# Substitutions in a minibinder against a Lactobacillales acyltransferase

The target is an acyltransferase from Lactobacillales: MNRKWVLLNLLIKKDGIARANYLKKHHMFNNMGNHCYWHPFKIPSEPKLLTLHDNVVVTSNVTFVTHDIIDYMINHMSNNKQLAQHKGPIEIFDNVFIGCNSTIMYDTKIGPNAIVAAGSVVVNDVPEGAVVGGVPAKVIGSIDEFIDKRSKNS

The starting binder: MSVAERLELLSMLFVKEEFKEAFASATKEQLQEFYDDLVKAREELKDSGDEDALKAAEKYIEITKKYLNQ

Predicted structure:
């Protein structure tokens, strides 16, 4: 499916649930589980490199980086090797929340049961149960601790 | 962004060749799905008082009908 056609369709959906349902219906990713939420209006350049399991929440301005062109720059350096372009997969397991303005790099696995804090750059795997944040993202807590703290503050 | 603001953005984007090509490459089923969603959005906007959003929805309904009838 044309990526510009997908953009047009995502722009007219009323919310992130409707956008996720559209993406799932049309098999845009390698997999998209149940109860996903997709706030962005764009999809990654290689959407078949993205796997979302169940209950994955992708919020505003989250970017999935499935390739780069660093090889282009390196290949124009004097007397350097000729590198092929790298493309790599991203897999998001069950029960993962990805905070707004986060960047998820290729060759990463996230979760299950994880939170990525807003504004994070994830360059390595996020282990089960972790809360991660920062640039580059590091473990800053656990989802169990996060749930406990939020339930006490209610 | 509201649906209204997104429809206004769509009206500005259609003049770009790459979006005209996206419409031209869409299947009848894809065009029908988009049409049905636009009609739904228009119905939700009728009581909003947002005349610009209604005009944008009507514009894209008309464009989509054109491609459906090719």

All structures and binding outcomes here are computed predictions, not laboratory measurements.

1. What do Val3→Trp, Leu7→Tyr and Glu33→Ser do to the starting binder, our first reference? Val3 has no steady contact and Leu7 grazes target Ile12, while Glu33 meets target Tyr22, salt-bridges to Lys25 and hydrogen-bonds to His26. Prediction: The mutant is neutral, and the reference stays. Trp3 reaches target Ile12 and Lys14, perhaps offsetting the loss of Glu33's contacts, Arg6's hydrogen bond to target Leu11 and Glu18's salt bridge to target Lys4.

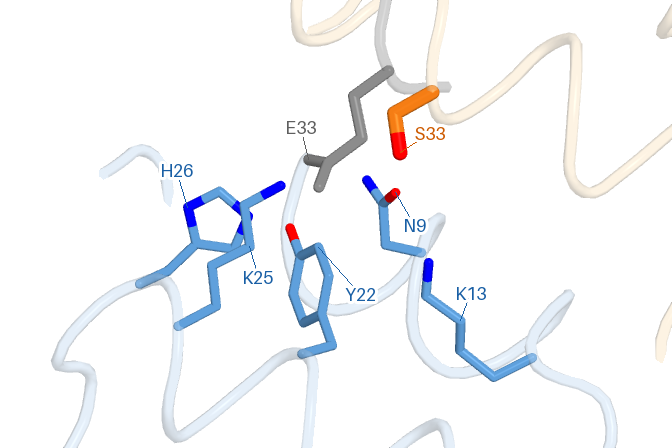
Glu33→Ser near target Asn9, Lys13, Tyr22, Lys25 and His26, with the old side chain gray, the new one orange and the target's residues blue. These views use one predicted model apiece and draw its polar contacts as dashes; the text follows the consensus of the predictions, so the two can differ.

2. How does helix 3 take Phe34→Tyr and Asp37→Trp? Phe34 lies against target Trp5, Leu8, Asn9 and Ile12; Asp37 touches Ile12 and salt-bridges to Lys13. Prediction: The pair is strongly deleterious, leaving no reliable binding pose. A hydroxyl may suit this largely nonpolar patch poorly, and tryptophan replaces a charge partner with bulk.

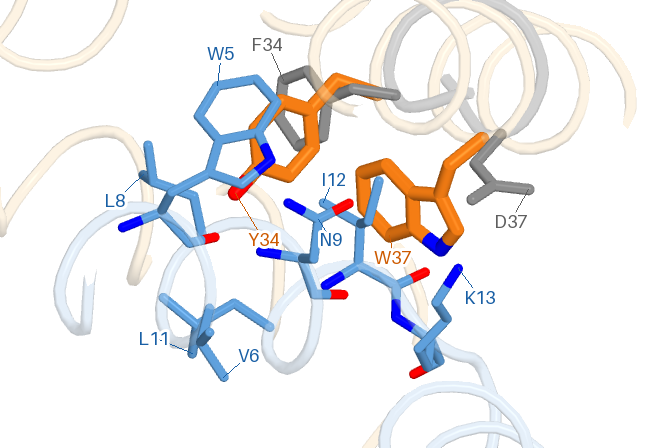
Phe34→Tyr and Asp37→Trp, overlaid on the reference pose, near target Trp5, Leu8, Ile12 and Lys13.

3. What follows from Glu18→Lys, Phe19→Met and Gln30→Glu? Glu18 salt-bridges to target Lys4, Phe19 covers Lys4, Leu7 and Leu8, and Gln30 touches Trp5. Prediction: The effect is deleterious. Lys18 puts a positive charge beside target Lys4, and Met19 has no steady contact. These changes probably outweigh Glu30's added contact with target Met1.

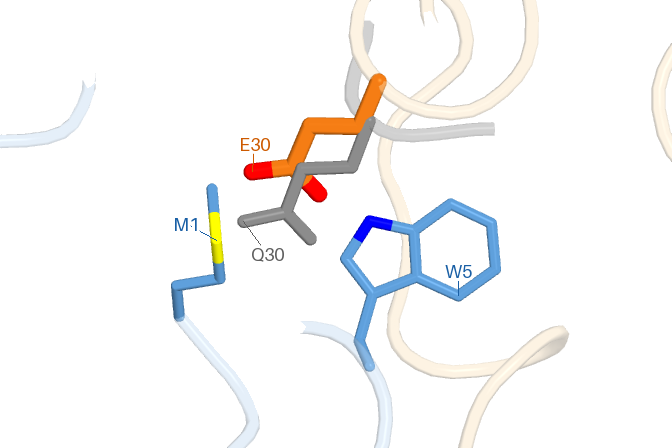
Gln30→Glu beside target Met1 and Trp5.

4. Suppose we combine Phe19→Ser, Gln30→Lys and Phe34→Leu? Both phenylalanines rest on target Leu8, and Gln30 and Phe34 touch target Trp5. Prediction: This mutant is strongly deleterious, and its placement on the target is uncertain. Removing both rings likely strips away much of the hydrophobic packing.

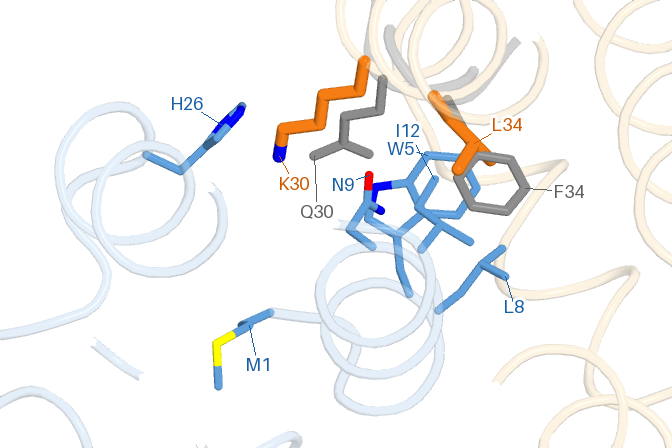
Phe34→Leu and Gln30→Lys near target Met1, Trp5, Leu8 and Ile12.

5. What about Glu33→Leu, Phe34→Met and Asp37→Glu? The original acids pair with target Lys25 and Lys13, flanking the ring that spans target Trp5 to Ile12. Prediction: Again the result is strongly deleterious, with no dependable pose. Since mutant 1 tolerates losing Glu33, suspicion falls more on flexible Met34 or the longer Glu37.

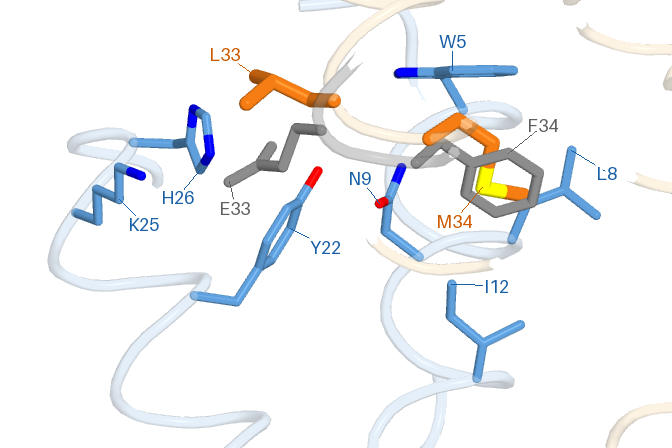
Phe34→Met and Glu33→Leu near target Trp5, Leu8, Ile12, Tyr22 and Lys25.

6. How do Leu9→Gln and Ala26→Val fare? Leu9, in helix 1, brushes target Leu11; Ala26, in a loop, sits against target Trp5. Prediction: They are deleterious. Both new residues contact those same partners, and some contacts form elsewhere, but binder Glu18 loses its salt bridge to target Lys4 and Ala22 loses touch with that lysine. The larger valine may nudge helix 2 aside.

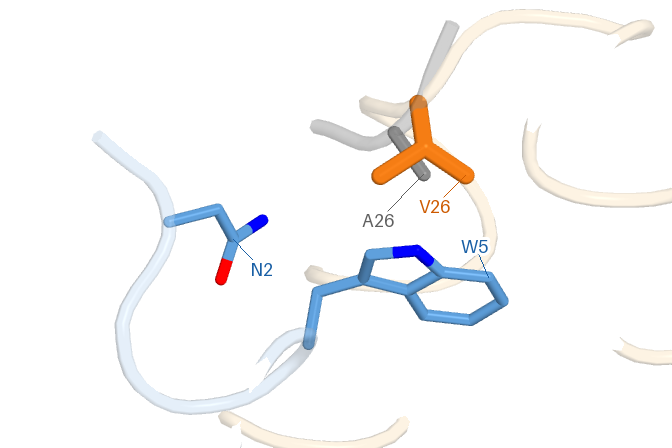
Ala26→Val beside target Asn2 and Trp5.

7. What happens with Arg6→Ile and Ala22→Phe? Arg6 hydrogen-bonds to the backbone of target Leu11 and Lys13 and leans on Leu11 and Phe41, despite the like charge of nearby Arg19. Ala22 fits against target Lys4 and Trp5. Prediction: The substitutions are strongly deleterious, and no convincing pose emerges. Isoleucine's side chain cannot donate hydrogen bonds, and phenylalanine may overfill alanine's space.

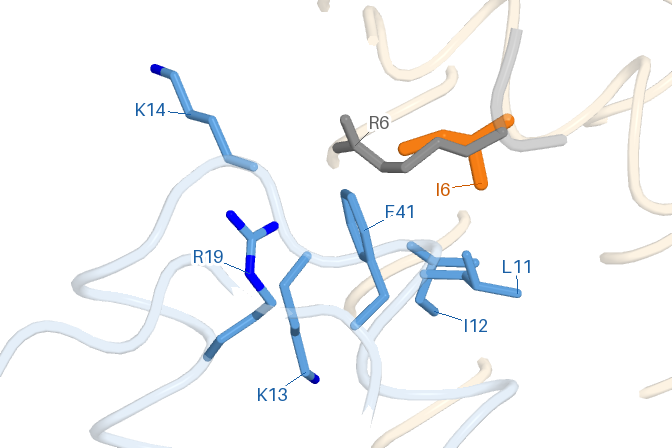
Arg6→Ile near target Leu11, Lys13, Arg19 and Phe41.

8. Do Leu9→Phe and Leu31→Val matter? Leu9 only skims target Leu11, and Leu31 touches target Trp5. Prediction: The pair is neutral, so the reference stands. Each position keeps its contact, suggesting some freedom in nonpolar size. Elsewhere, binder Ser25 gains target Asn2, while Phe19 loses target Lys4 and Leu7.

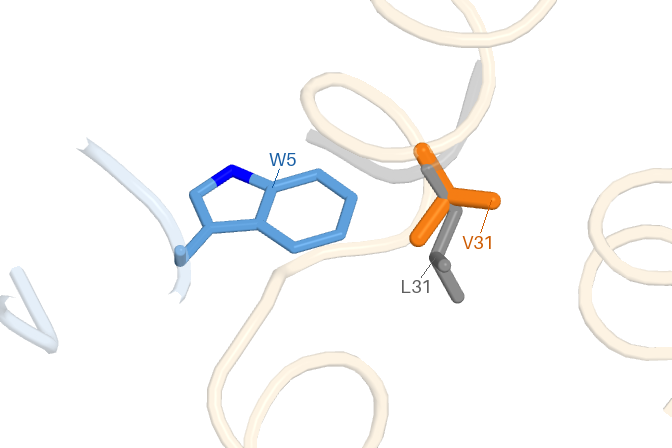
Leu31→Val beside target Trp5.

9. Where do Val3→Ile, Arg6→Glu and Leu38→Met lead? Val3 lacks a steady partner, Arg6 grips the target backbone at Leu11 and Lys13, and Leu38 touches target Ile12. Prediction: The mutant is strongly deleterious. Met38 keeps Ile12, but neither Ile3 nor Glu6 holds a contact. Although an acid might seem suited to target Arg19, it cannot donate to backbone carbonyls, a likely reason for the decline.

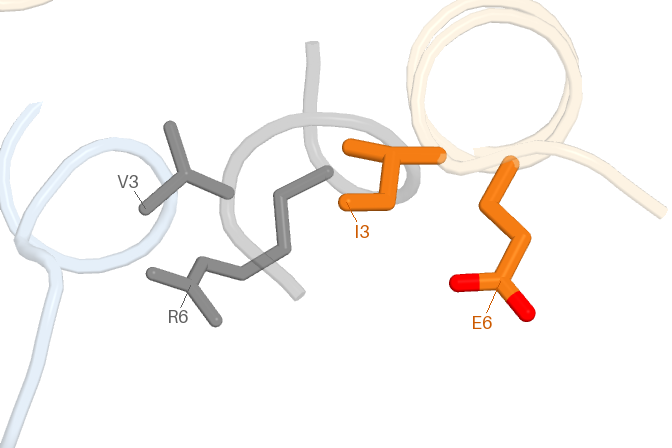
Arg6→Glu and Val3→Ile, with the old binder overlaid on the new pose and no target residue near enough to draw.

10. What comes of Gln30→Glu with Ala56→Leu? Gln30 lies on target Trp5, while Ala56, in helix 4, has no steady target contact. Prediction: The combination is beneficial and becomes the reference. Glu30 adds target Met1, binder Leu7 settles on target Ile12, and binder Leu13 meets target Leu7 and Leu8. Leu56 makes no lasting contact but might adjust the helix bundle; neither substitution can take sole credit.

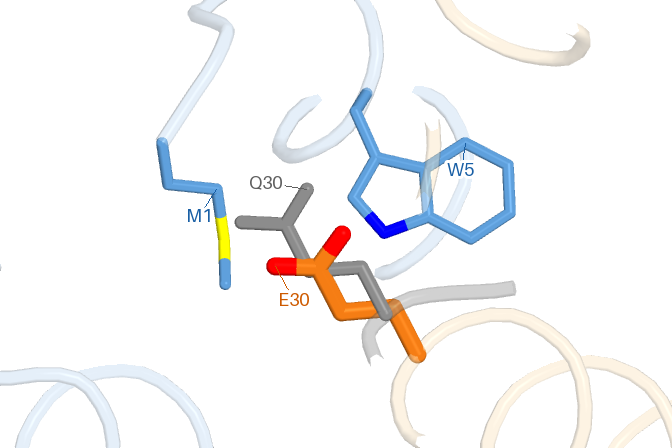
Gln30→Glu with target Met1 and Trp5.

11. How does this reference respond to Leu13→Lys, Ala22→Val and Glu33→Thr? Leu13 covers target Leu7 and Leu8, and Ala22 adjoins target Asn2, Lys4 and Trp5. Glu33 engages target Lys13, Tyr22, Lys25 and His26. Prediction: The response is strongly deleterious, without a trustworthy pose. Charge against the leucines or crowding at position 22 could be responsible, alongside the lost salt bridges.

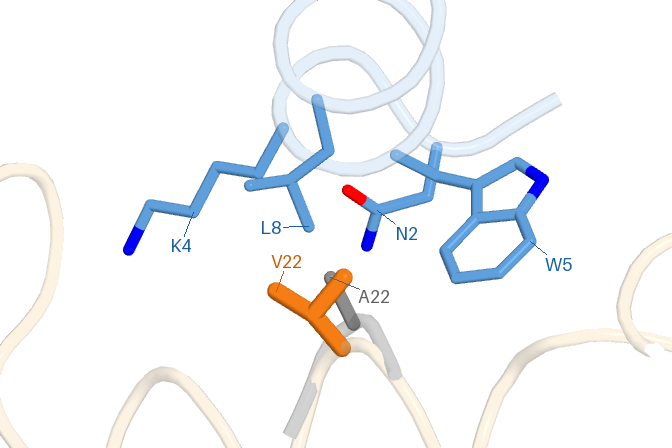
Ala22→Val near target Asn2, Lys4, Trp5 and Leu8.

12. What if we make Arg6→Met and Glu30→Gln? Arg6 bonds to the target backbone, and Glu30 contacts target Met1 and Trp5. Prediction: This is strongly deleterious. Met6 lies on target Leu11 and Ile12 without hydrogen bonds, and Gln30 keeps only Trp5. Nonpolar packing appears a poor substitute for arginine's polar tip, though the reversal at position 30 may contribute.

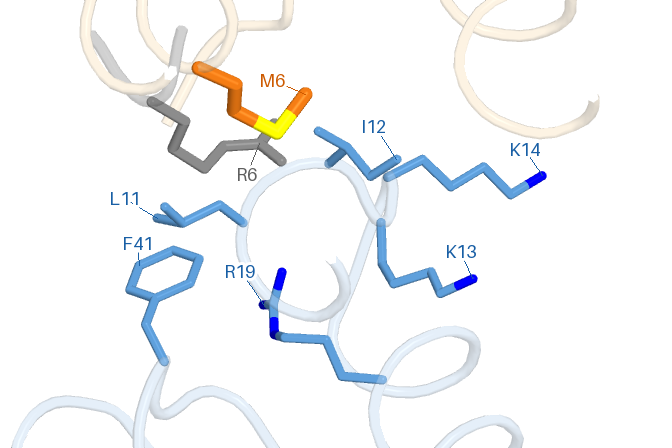
Arg6→Met near target Leu11, Ile12, Lys13 and Phe41.

13. What is the effect of Ala41→Val, Asp47→Asn and Leu68→Met? Ala41, in helix 3, just reaches target Ile12; the others have no steady target contact. Prediction: The set is beneficial, and all three carry into the new reference. Val41 nestles against Ile12, although binder Leu7 loses that contact and Glu33 loses its salt bridge to target Lys13. Valine's added nonpolar surface is a plausible cause, but indirect help from Asn47 or Met68 remains possible.

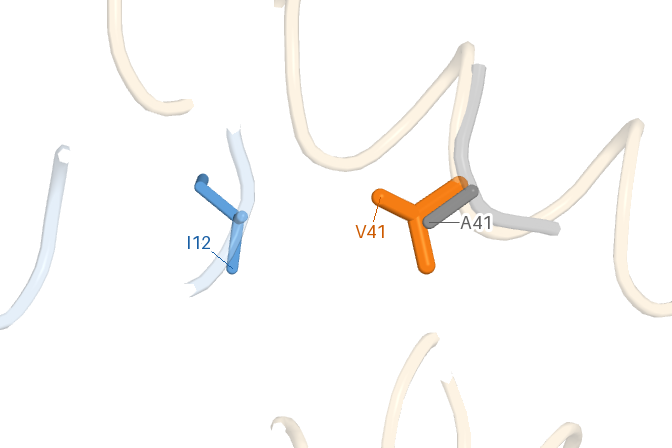
Ala41→Val beside target Ile12.

14. How do Arg6→Leu and Leu13→Val play out in helix 1? Arg6 holds the target backbone at Leu11 and Lys13; binder Leu13 rests on target Leu7 and Leu8. Prediction: Together they are strongly deleterious. Both replacements merely graze target Leu11, and binder Val41 loses target Ile12. Shorter side chains without hydrogen-bond donors probably loosen this side of the interface.

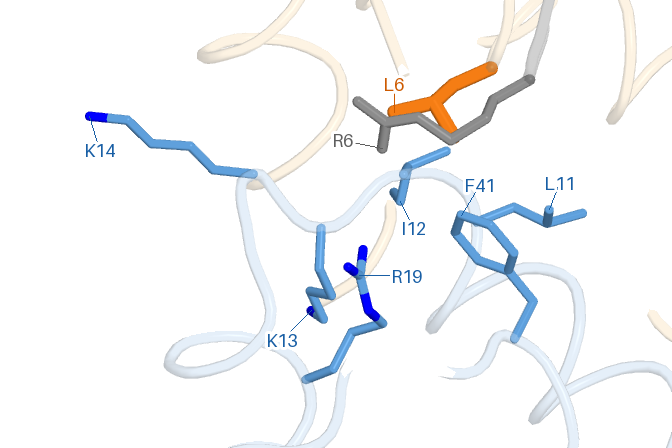
Arg6→Leu near target Leu11, Lys13, Arg19 and Phe41.

15. What should we expect from Glu18→Asp, Glu30→Met and Val41→Ile? Glu18 touches target Lys4, Glu30 touches Met1 and Trp5, and Val41 touches Ile12. Prediction: The mutant is deleterious. Met30 and Ile41 keep the same partners, while Asp18 hardly reaches Lys4. The shorter acid may matter, but the contacts explain little else.

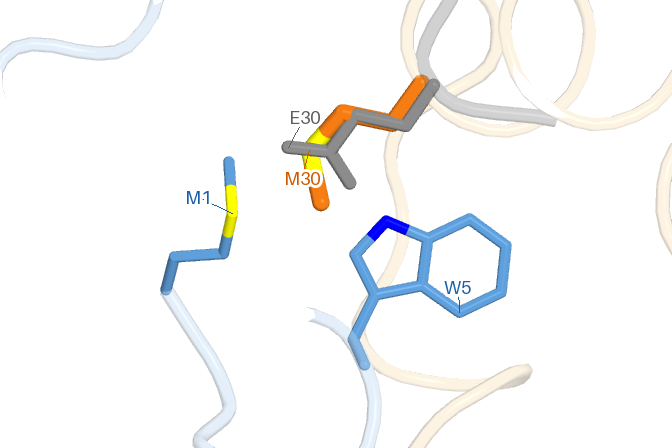
Glu30→Met beside target Met1 and Trp5.

16. What results from Leu13→Phe with Phe34→Leu? Leu13 meets target Leu7 and Leu8, and Phe34 spans target Trp5, Leu8, Asn9 and Ile12. Prediction: The exchange is strongly deleterious. Phe13 adds target Leu11 and neighboring residues gain contacts, but Leu34 loses Asn9 and Ile12, and binder Phe19 leaves both target leucines. A ring on helix 1 apparently cannot make up for one removed from helix 3.

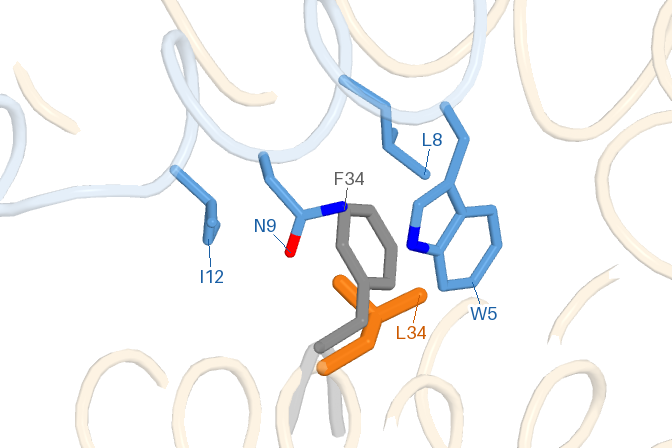
Phe34→Leu near target Trp5, Leu8, Asn9 and Ile12.

The best design is mutant 13, carrying Gln30→Glu, Ala41→Val, Asp47→Asn, Ala56→Leu and Leu68→Met. It has a confidently modelled interface and is predicted to be a large improvement on the start: MSVAERLELLSMLFVKEEFKEAFASATKEELQEFYDDLVKVREELKNSGDEDALKLAEKYIEITKKYMNQ

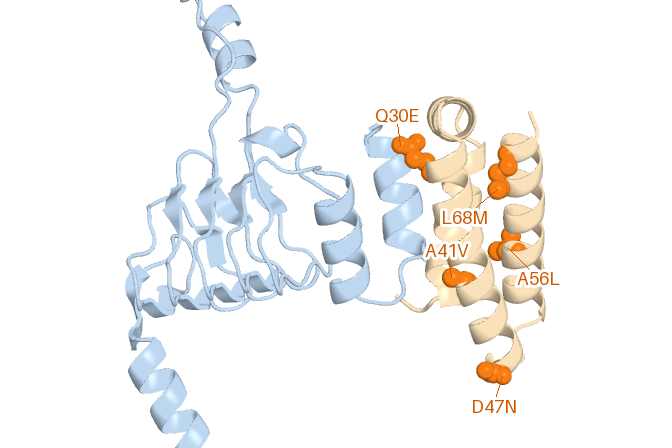
The final complex, with the target pale blue, the binder pale orange and side chains that differ from the start as orange spheres.

What, then, does this target want? The predictions favor nonpolar cover for its helical face of Trp5, Leu7, Leu8, Leu11 and Ile12. The binder supplies aromatic rings at 19, 23 and 34, leucines at 10, 13, 31 and 38, and valine at 41, with small alanines at 22 and 26 beside target Trp5. Around that patch, the favored residues are Arg6 for the target backbone, Glu18 near target Lys4, Glu30 against Met1 and Trp5, and Asp37 for Lys13. Binder Glu33 appears more negotiable.

Above all, the predictions argue against replacing Arg6 or Phe34, since every mutant that does so is strongly deleterious. They also discourage removing the ring at 19, enlarging 22 or 26, and placing positive charge at 13 or 18. Because substitutions always come in groups, each of these preferences is an inference.